# Shaping a minibinder against a methionine sulfoxide reductase

We start with a 68-residue helical minibinder, resting one loop and two helices against peptide-methionine (R)-S-oxide reductase from Actinomycetes. Every structure and outcome here is a computer prediction, untested by experiment.

Target: MTDFNLIADAEWRKRLSPEEYHVLRQGGTEPPGIGKYTNTTTEGVYSCRACGTELFRSTEKFESHCGWPSFFSPADSGKVIERQDTSLGMVRTEVLCANCGSHLGHVFAGEGYDTPTDLRYCINSICLDLDERPLE

Starting binder: MSEEKKREIARLGVEHGWEQLGVYEVVRQFGITPEELIEIVREYVPPEQREKQLSIVRAYIERMRRKQ

In silico complex, binder last:
């Protein structure tokens, strides 16, 4: 198995497009509303674009009207890391891929959504690859 | 709340959007109510962004009302 923690930054720049690198490795955010998975309802599994590990499933995807794909839970709690982020002049909770450490987005709580968790994992589409398939 | 603080809150909304900041976190961290955020948007946000920002905060208020 590849140890993604050993991959040098120069190698990430080769593996990823400039846009993918900006978000996944530098913590950028894609513009709202333009991401390819924002409004997707297709059944399947969302994997990390950088390393291929499963992160989210369509069963946890919901419509938030926020401009980015939204999930109320990751596929498994061990698939993501959450940490404090103060980059915009206030405190947010950053979500990272636990396997490769790539930035995925942020998670918000307490927004009043009618979902099992009332969490909004707000994830950049460019960070995800959807494998379309029936889920059980 | 000071005029300077209200302008700071408005600037964050203009630069980043409430969806990226999180309305709940904004109101909690700045110690205001969602209704106070509405007034800040009405008073300090340029007309071009005002309607969109108001709709976002109002949607949050409506969701919270339904959970009571």
């Amino acid at each position: 198995m590849t140890d993604f923690n050993l991959i040098a930054d120069a190698e990430w720049r080769k593996r990823l497009s400039p846009e993918e690198y900006h978000v996944l490795r530098q913590g950028g955010t894609e513009p709202p509303g333009i991401g390819k998975y924002t409004n997707t309802t297709t059944e399947g599994v969302y994997s990390c674009r950088a390393c291929g590990t499963e992160l989210f499933r369509s069963t946890e995807k919901f419509e938030s009207h926020c401009g980015w794909p939204s999930f109320f839970s990751p596929a498994d709690s061990g698939k993501v890391i959450e940490r404090q982020d103060t980059s915009l002049g206030m405190v947010r909770t950053e979500v990272l891929c636990a396997n490769c450490g790539s930035h995925l987005g942020h998670v918000f709580a307490g927004e009043g959504y009618d979902t099992p968790t009332d969490l909004r994992y707000c994830i950049n589409s460019i960070c995800l690859d959807l494998d379309e398939r029936p889920l059980e | 709340m000071s005029e300077e603080k209200k302008r700071e809150i408005a600037r964050l909304g203009v630069e980043h959007g409430w969806e990226q900041l999180g309305v709940y976190e904004v109101v909690r961290q700045f110690g205001i109510t969602p209704e106070e955020l509405i007034e800040i948007v009405r008073e300090y946000v340029p007309p071009e962004q005002r309607e969109k920002q108001l709709s976002i905060v109002r949607a949050y208020i409506e969701r919270m009302r339904r959970k009571q």

In the binder's loop, Glu19 and Gln20 use their backbones to hydrogen-bond with target Arg120 and Arg92, while His16 and Leu21 lean on target Leu88. Helix 2 covers target Met90 and Val91, and helix 4 follows the target loop around Glu111. We compare each variant with the baseline, the best design so far, and all substitutions are in the binder.

## V26A and Q29N

In helix 2, Val26 and Gln29 both touch target Met90, and Gln29 hydrogen-bonds to the target's Val91 backbone. With V26A and Q29N, the binder is predicted to hold the target far less firmly. Asn29 keeps its contacts, but Ala26 hardly reaches the methionine, suggesting lost hydrophobic packing.

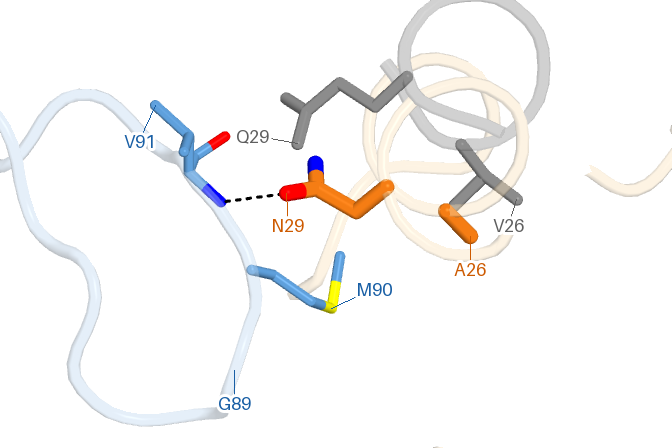
Q29N and V26A beside target Met90 and Val91, with old side chains gray, new ones orange and target residues blue. The close-ups each come from a single predicted structure, whose polar contacts are dashed; a bond that most other predictions lack is treated as absent in the text.

## E19L and Q20E

Glu19 lies against target Cys66, while Gln20 hydrogen-bonds to target Thr29 and touches Leu88. We assess E19L with Q20E, and the binder underperforms the baseline in the prediction. Both backbone bonds survive, but Glu20 trades those side-chain contacts for target Trp68. An acid cannot donate hydrogen bonds as an amide does, which may matter.

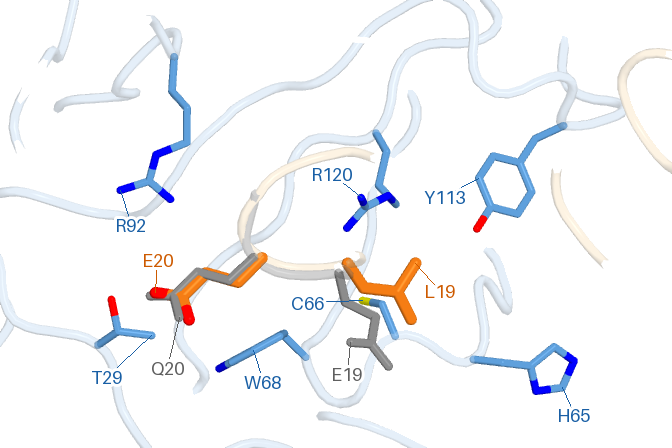
Q20E and E19L among target Thr29, Cys66, Trp68, Arg92 and Arg120.

## H16Y, V23A and R63H

His16 touches target Leu88, and Val23 grazes target Glu111. Arg63, in helix 4, bonds to that glutamate's backbone and lies along target Gly112 and Tyr113. The variant carrying H16Y, V23A and R63H is expected to bind far less strongly. Tyr16 still meets the leucine, but His63 loses the glycine, Ala23 makes no lasting contact, and packing shifts elsewhere. The blame could be shared.

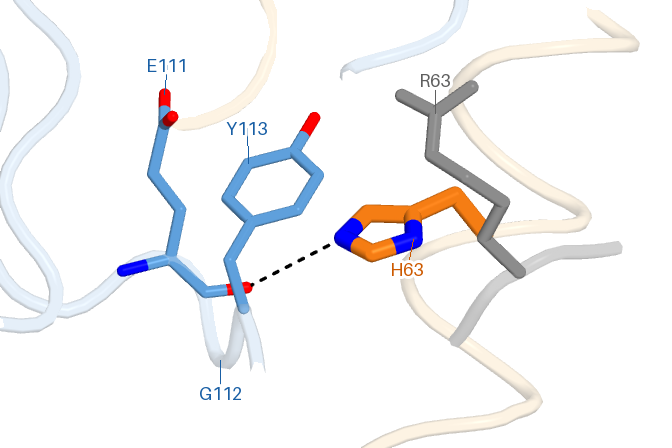
R63H near target Glu111, Gly112 and Tyr113, with the old binder laid onto the new pose.

## L21W and Q29L

Leu21 sits against target Leu88 and Met90, and Gln29 bonds to the target's Val91 backbone. With L21W and Q29L, the modelled grip is far weaker. Neither new residue can be placed reliably. Tryptophan may be too bulky, and a leucine side chain cannot make glutamine's hydrogen bond.

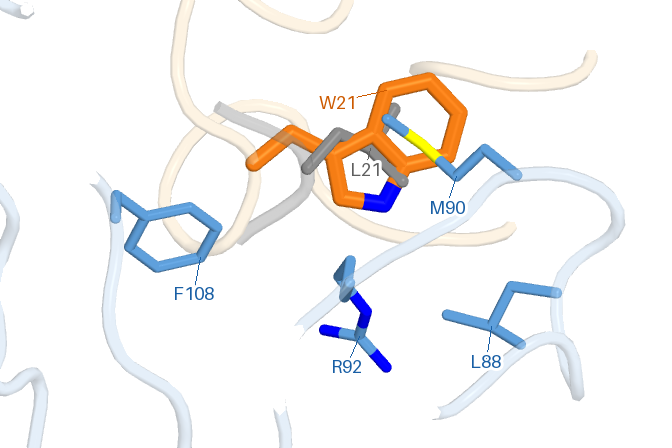
L21W near target Leu88, Met90, Arg92 and Phe108.

## G17P and Y24R

Gly17, in the loop, has no lasting target contact, and Tyr24, in helix 2, brushes target Ala109 and Gly110. Given G17P and Y24R, the binder is predicted to outperform the baseline, and we carry both forward. Pro17 settles against target Pro32 and Trp68, and Arg24 against target Gly110. Either contact could help, and proline may also stiffen the loop.

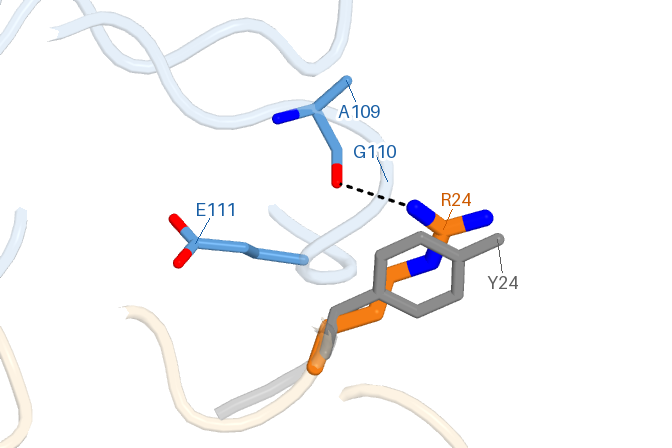
Y24R beside target Ala109, Gly110 and Glu111.

## H16N and R24L

His16 rests on target Leu88, and Arg24 on target Gly110. The variant with H16N and R24L is computed to bind less strongly. Both contacts persist, though binder Phe30 lets go of target Met90. Perhaps the target's exposed backbone suits arginine better than a purely nonpolar side chain.

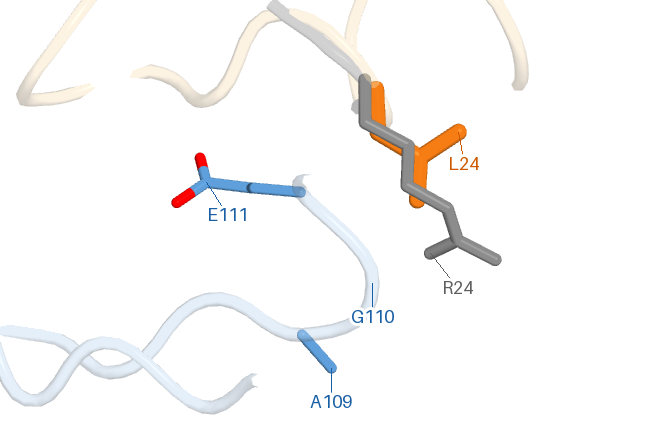
R24L beside target Ala109, Gly110 and Glu111.

## R24K, V26L and R63K

Arg24 meets target Gly110, Val26 meets target Met90, and Arg63 bonds to the target's Glu111 backbone. With R24K, V26L and R63K, the predicted hold is far looser. All three keep their packing, but Lys63 lacks the hydrogen bond. Preserving charge is apparently not enough, although Leu26 could also contribute.

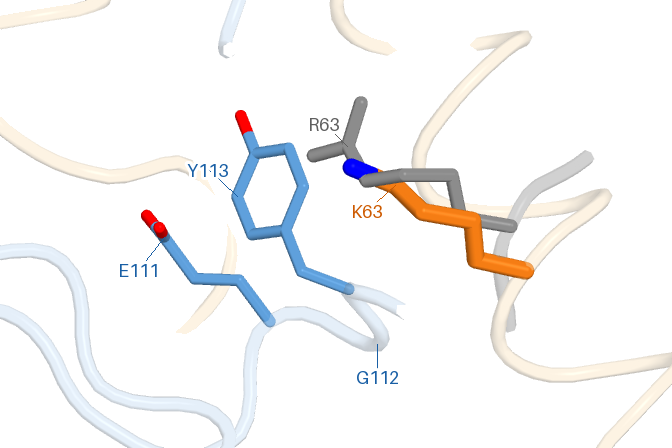
R63K along target Glu111, Gly112 and Tyr113.

## V26L and M64N

Val26 touches target Met90, and Met64, in helix 4, touches target Glu111. We assess V26L with M64N, and the modelled binder falls below the baseline. Leu26 keeps its contact, and Asn64 gains a bond to the glutamate's backbone. Binder Phe30 again leaves the methionine, but the contacts offer no clear explanation.

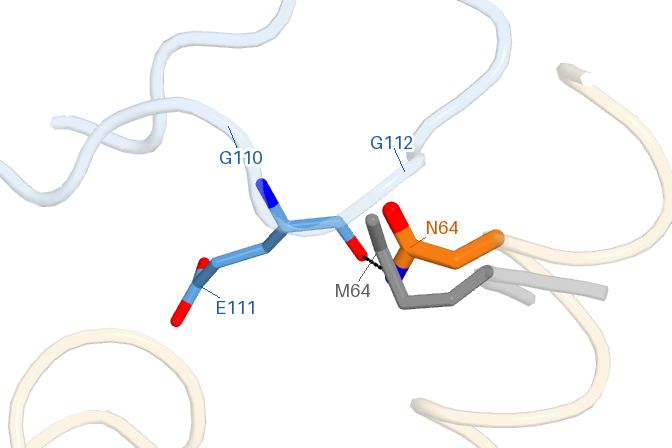
M64N beside target Gly110, Glu111 and Gly112.

## H16A and Q20G

His16 covers target Leu88, while Gln20 now lies against target Thr29 and Trp68. The variant with H16A and Q20G is expected to bind far less strongly. Ala16 scarcely reaches the leucine, and Gly20 retains only the backbone bond to target Arg92. That bond probably needs side-chain packing around it.

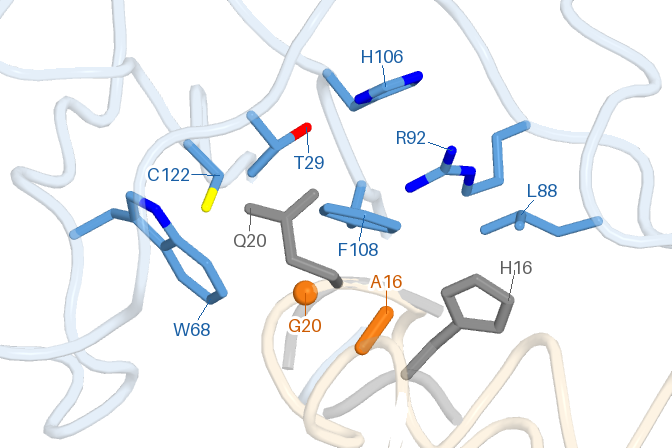
Q20G and H16A near target Thr29, Trp68, Leu88 and Arg92.

## E8R and M64K

Glu8, in helix 1, has no steady target contact, and Met64 leans on target Glu111. With E8R and M64K, the binder is predicted to hold more firmly, giving us a new baseline. Arg8 stays out of contact, while Lys64 hydrogen-bonds to the target's Gly110 backbone. That bond is a plausible cause, though added positive charge near this acidic loop may also help.

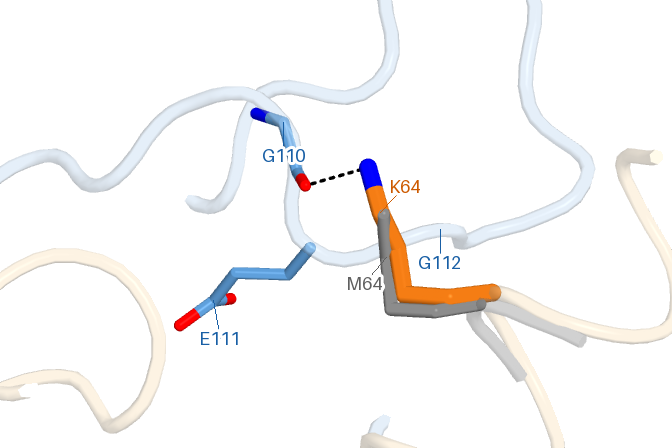
M64K beside target Gly110, Glu111 and Gly112.

## Q20A, L21I and R24E

Gln20 touches target Trp68 and now also bonds to target Arg92 through its side chain. Leu21 meets target Met90, and Arg24 bonds to the target's Ala109 backbone. Given Q20A, L21I and R24E, the binder underperforms by a wide margin in the prediction. Ile21 keeps its contact, but both side-chain hydrogen bonds vanish. Glu24 only skims the target, possibly repelled by its Glu111.

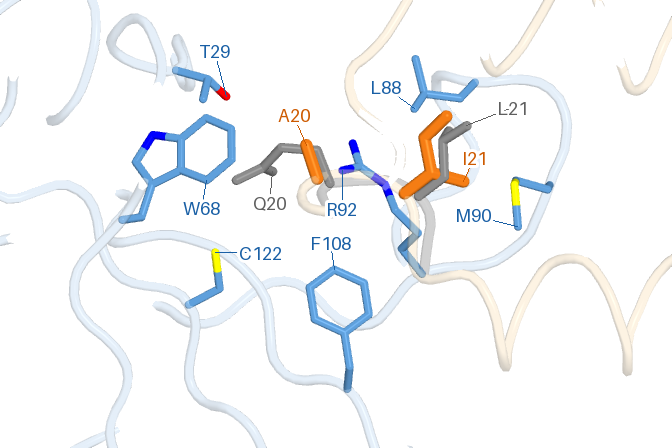
Q20A and L21I near target Trp68, Met90 and Arg92.

## K5E and E19S

Lys5, in helix 1, makes no lasting target contact, and Glu19 meets target Cys66 and Arg120. The variant with K5E and E19S is computed to bind less strongly. Glu5 stays clear, while Ser19 keeps both contacts and adds a bond to the cysteine's backbone. The contacts leave this loss unexplained.

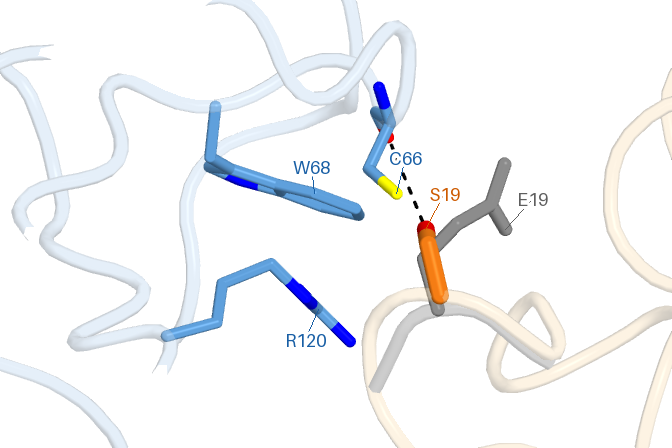
E19S among target Cys66, Trp68 and Arg120.

## E19Y and L21Q

Glu19 anchors the loop at target Arg120, and Leu21 rests on target Met90. With E19Y and L21Q, the expected grip weakens. Tyr19 loses steady contact, and Gln21 takes over the arginine bond while reaching target Trp68, Arg92 and Phe108. Gln20 also loses its backbone bond, so the loop seems to slip into a less favorable position.

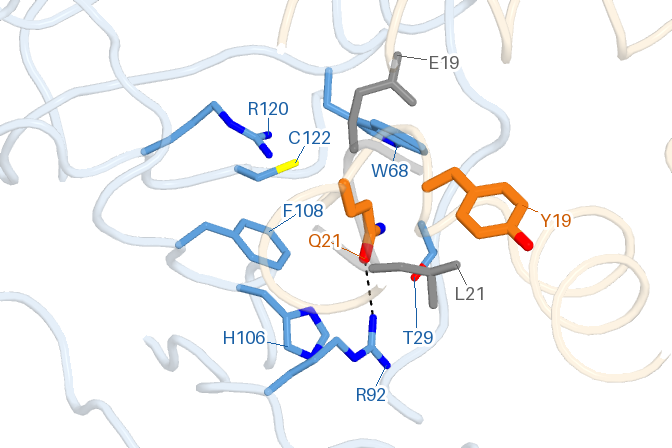
L21Q and E19Y near target Trp68, Arg92, Phe108 and Arg120, with the old binder laid onto the new pose.

## H16Q and K64M

His16 touches target Leu88, and Lys64 bonds to the target's Gly110 backbone. We assess H16Q with K64M, and the binder is predicted to trail the baseline. Gln16 keeps its contact, but Met64 only grazes the target, and binder Lys67 loses a bond to the target's Tyr113 backbone. This fits a useful role for Lys64, without isolating it.

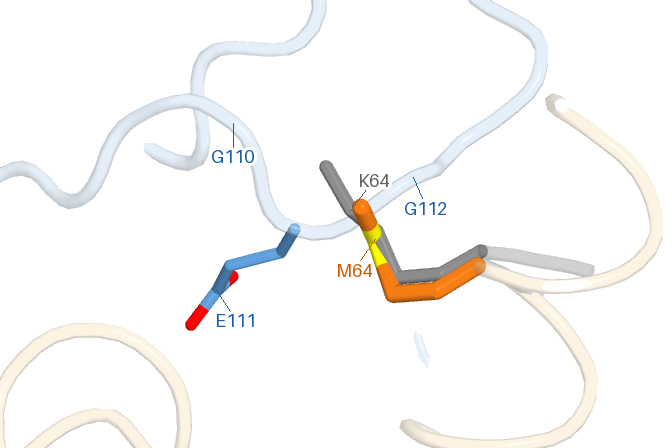
K64M beside target Gly110, Glu111 and Gly112.

## W18L, K52R and I56T

Trp18 in the loop and Lys52 and Ile56 in helix 4 all lack steady target contacts. The variant with W18L, K52R and I56T is expected to bind more strongly, and it becomes the baseline. Only Arg52 reaches the target, brushing Pro32 and Cys66. So little contact hardly explains the gain, which might arise within the binder itself.

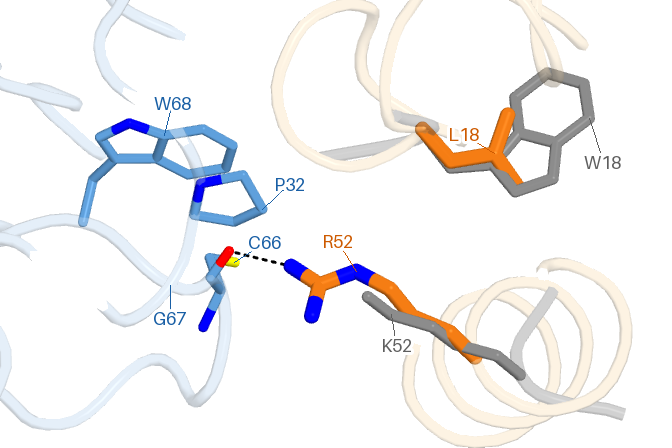
K52R and W18L near target Pro32, Cys66 and Trp68.

## Q20R and R63K

Gln20 lies against target Thr29 and Trp68, and Arg63 bonds to the target's Glu111 backbone. With Q20R and R63K, the modelled hold is less firm. Arg20 adds hydrogen bonds to target Cys122 and Asn124, but brings its positive charge close to target Arg92. Lys63 again lacks the backbone bond. Either drawback could outweigh the new contacts.

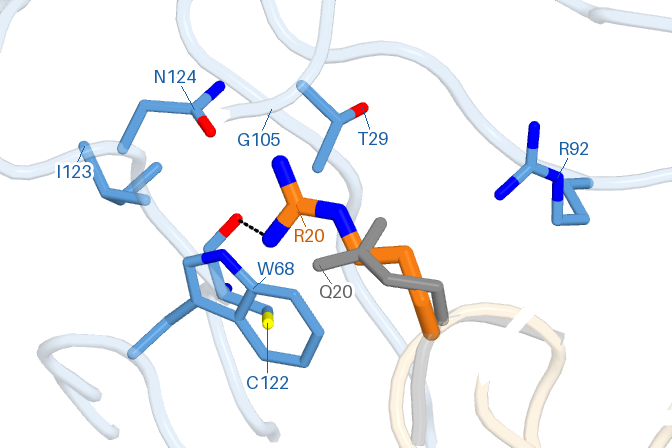
Q20R among target Thr29, Trp68, Arg92, Cys122 and Asn124.

## What this target wants

The best design carries E8R, G17P, W18L, Y24R, K52R, I56T and M64K. It has a confidently modelled interface and is predicted to bind far better than the start.

Final binder: MSEEKKRRIARLGVEHPLEQLGVREVVRQFGITPEELIEIVREYVPPEQRERQLSTVRAYIERKRRKQ

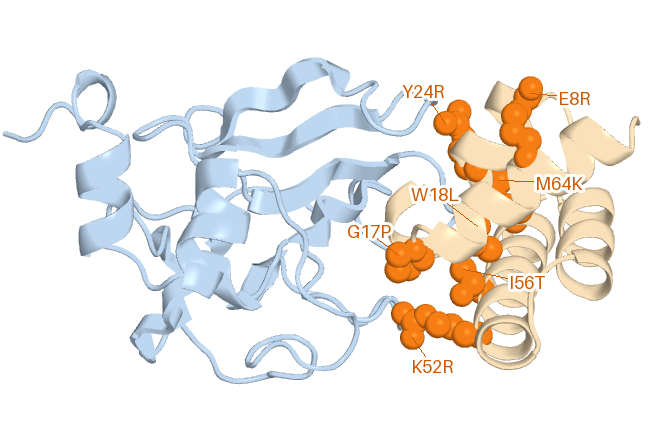
The final complex, with the target pale blue, the binder pale orange and side chains that differ from the start as orange spheres.

Because substitutions always come in groups, our lessons about single positions are inferences. In the binder's loop, the predictions favor Glu19 and Gln20 with their backbone bonds to target Arg120 and Arg92, Pro17 against target Trp68, and His16 on target Leu88. Around target Met90, they favor the moderate hydrophobic bulk of Leu21 and Val26, with Gln29 bonding to the target's Val91 backbone. Along the target loop from Ala109 to Tyr113, they favor long, positive hydrogen-bond donors, namely Arg24, Arg63, Lys64 and Lys67, with Tyr60 resting on target Glu111.

The predictions discourage shrinking or charging binder position 20, placing tryptophan at 21 or an acid at 24, resizing Val26, and replacing Arg63, even with lysine.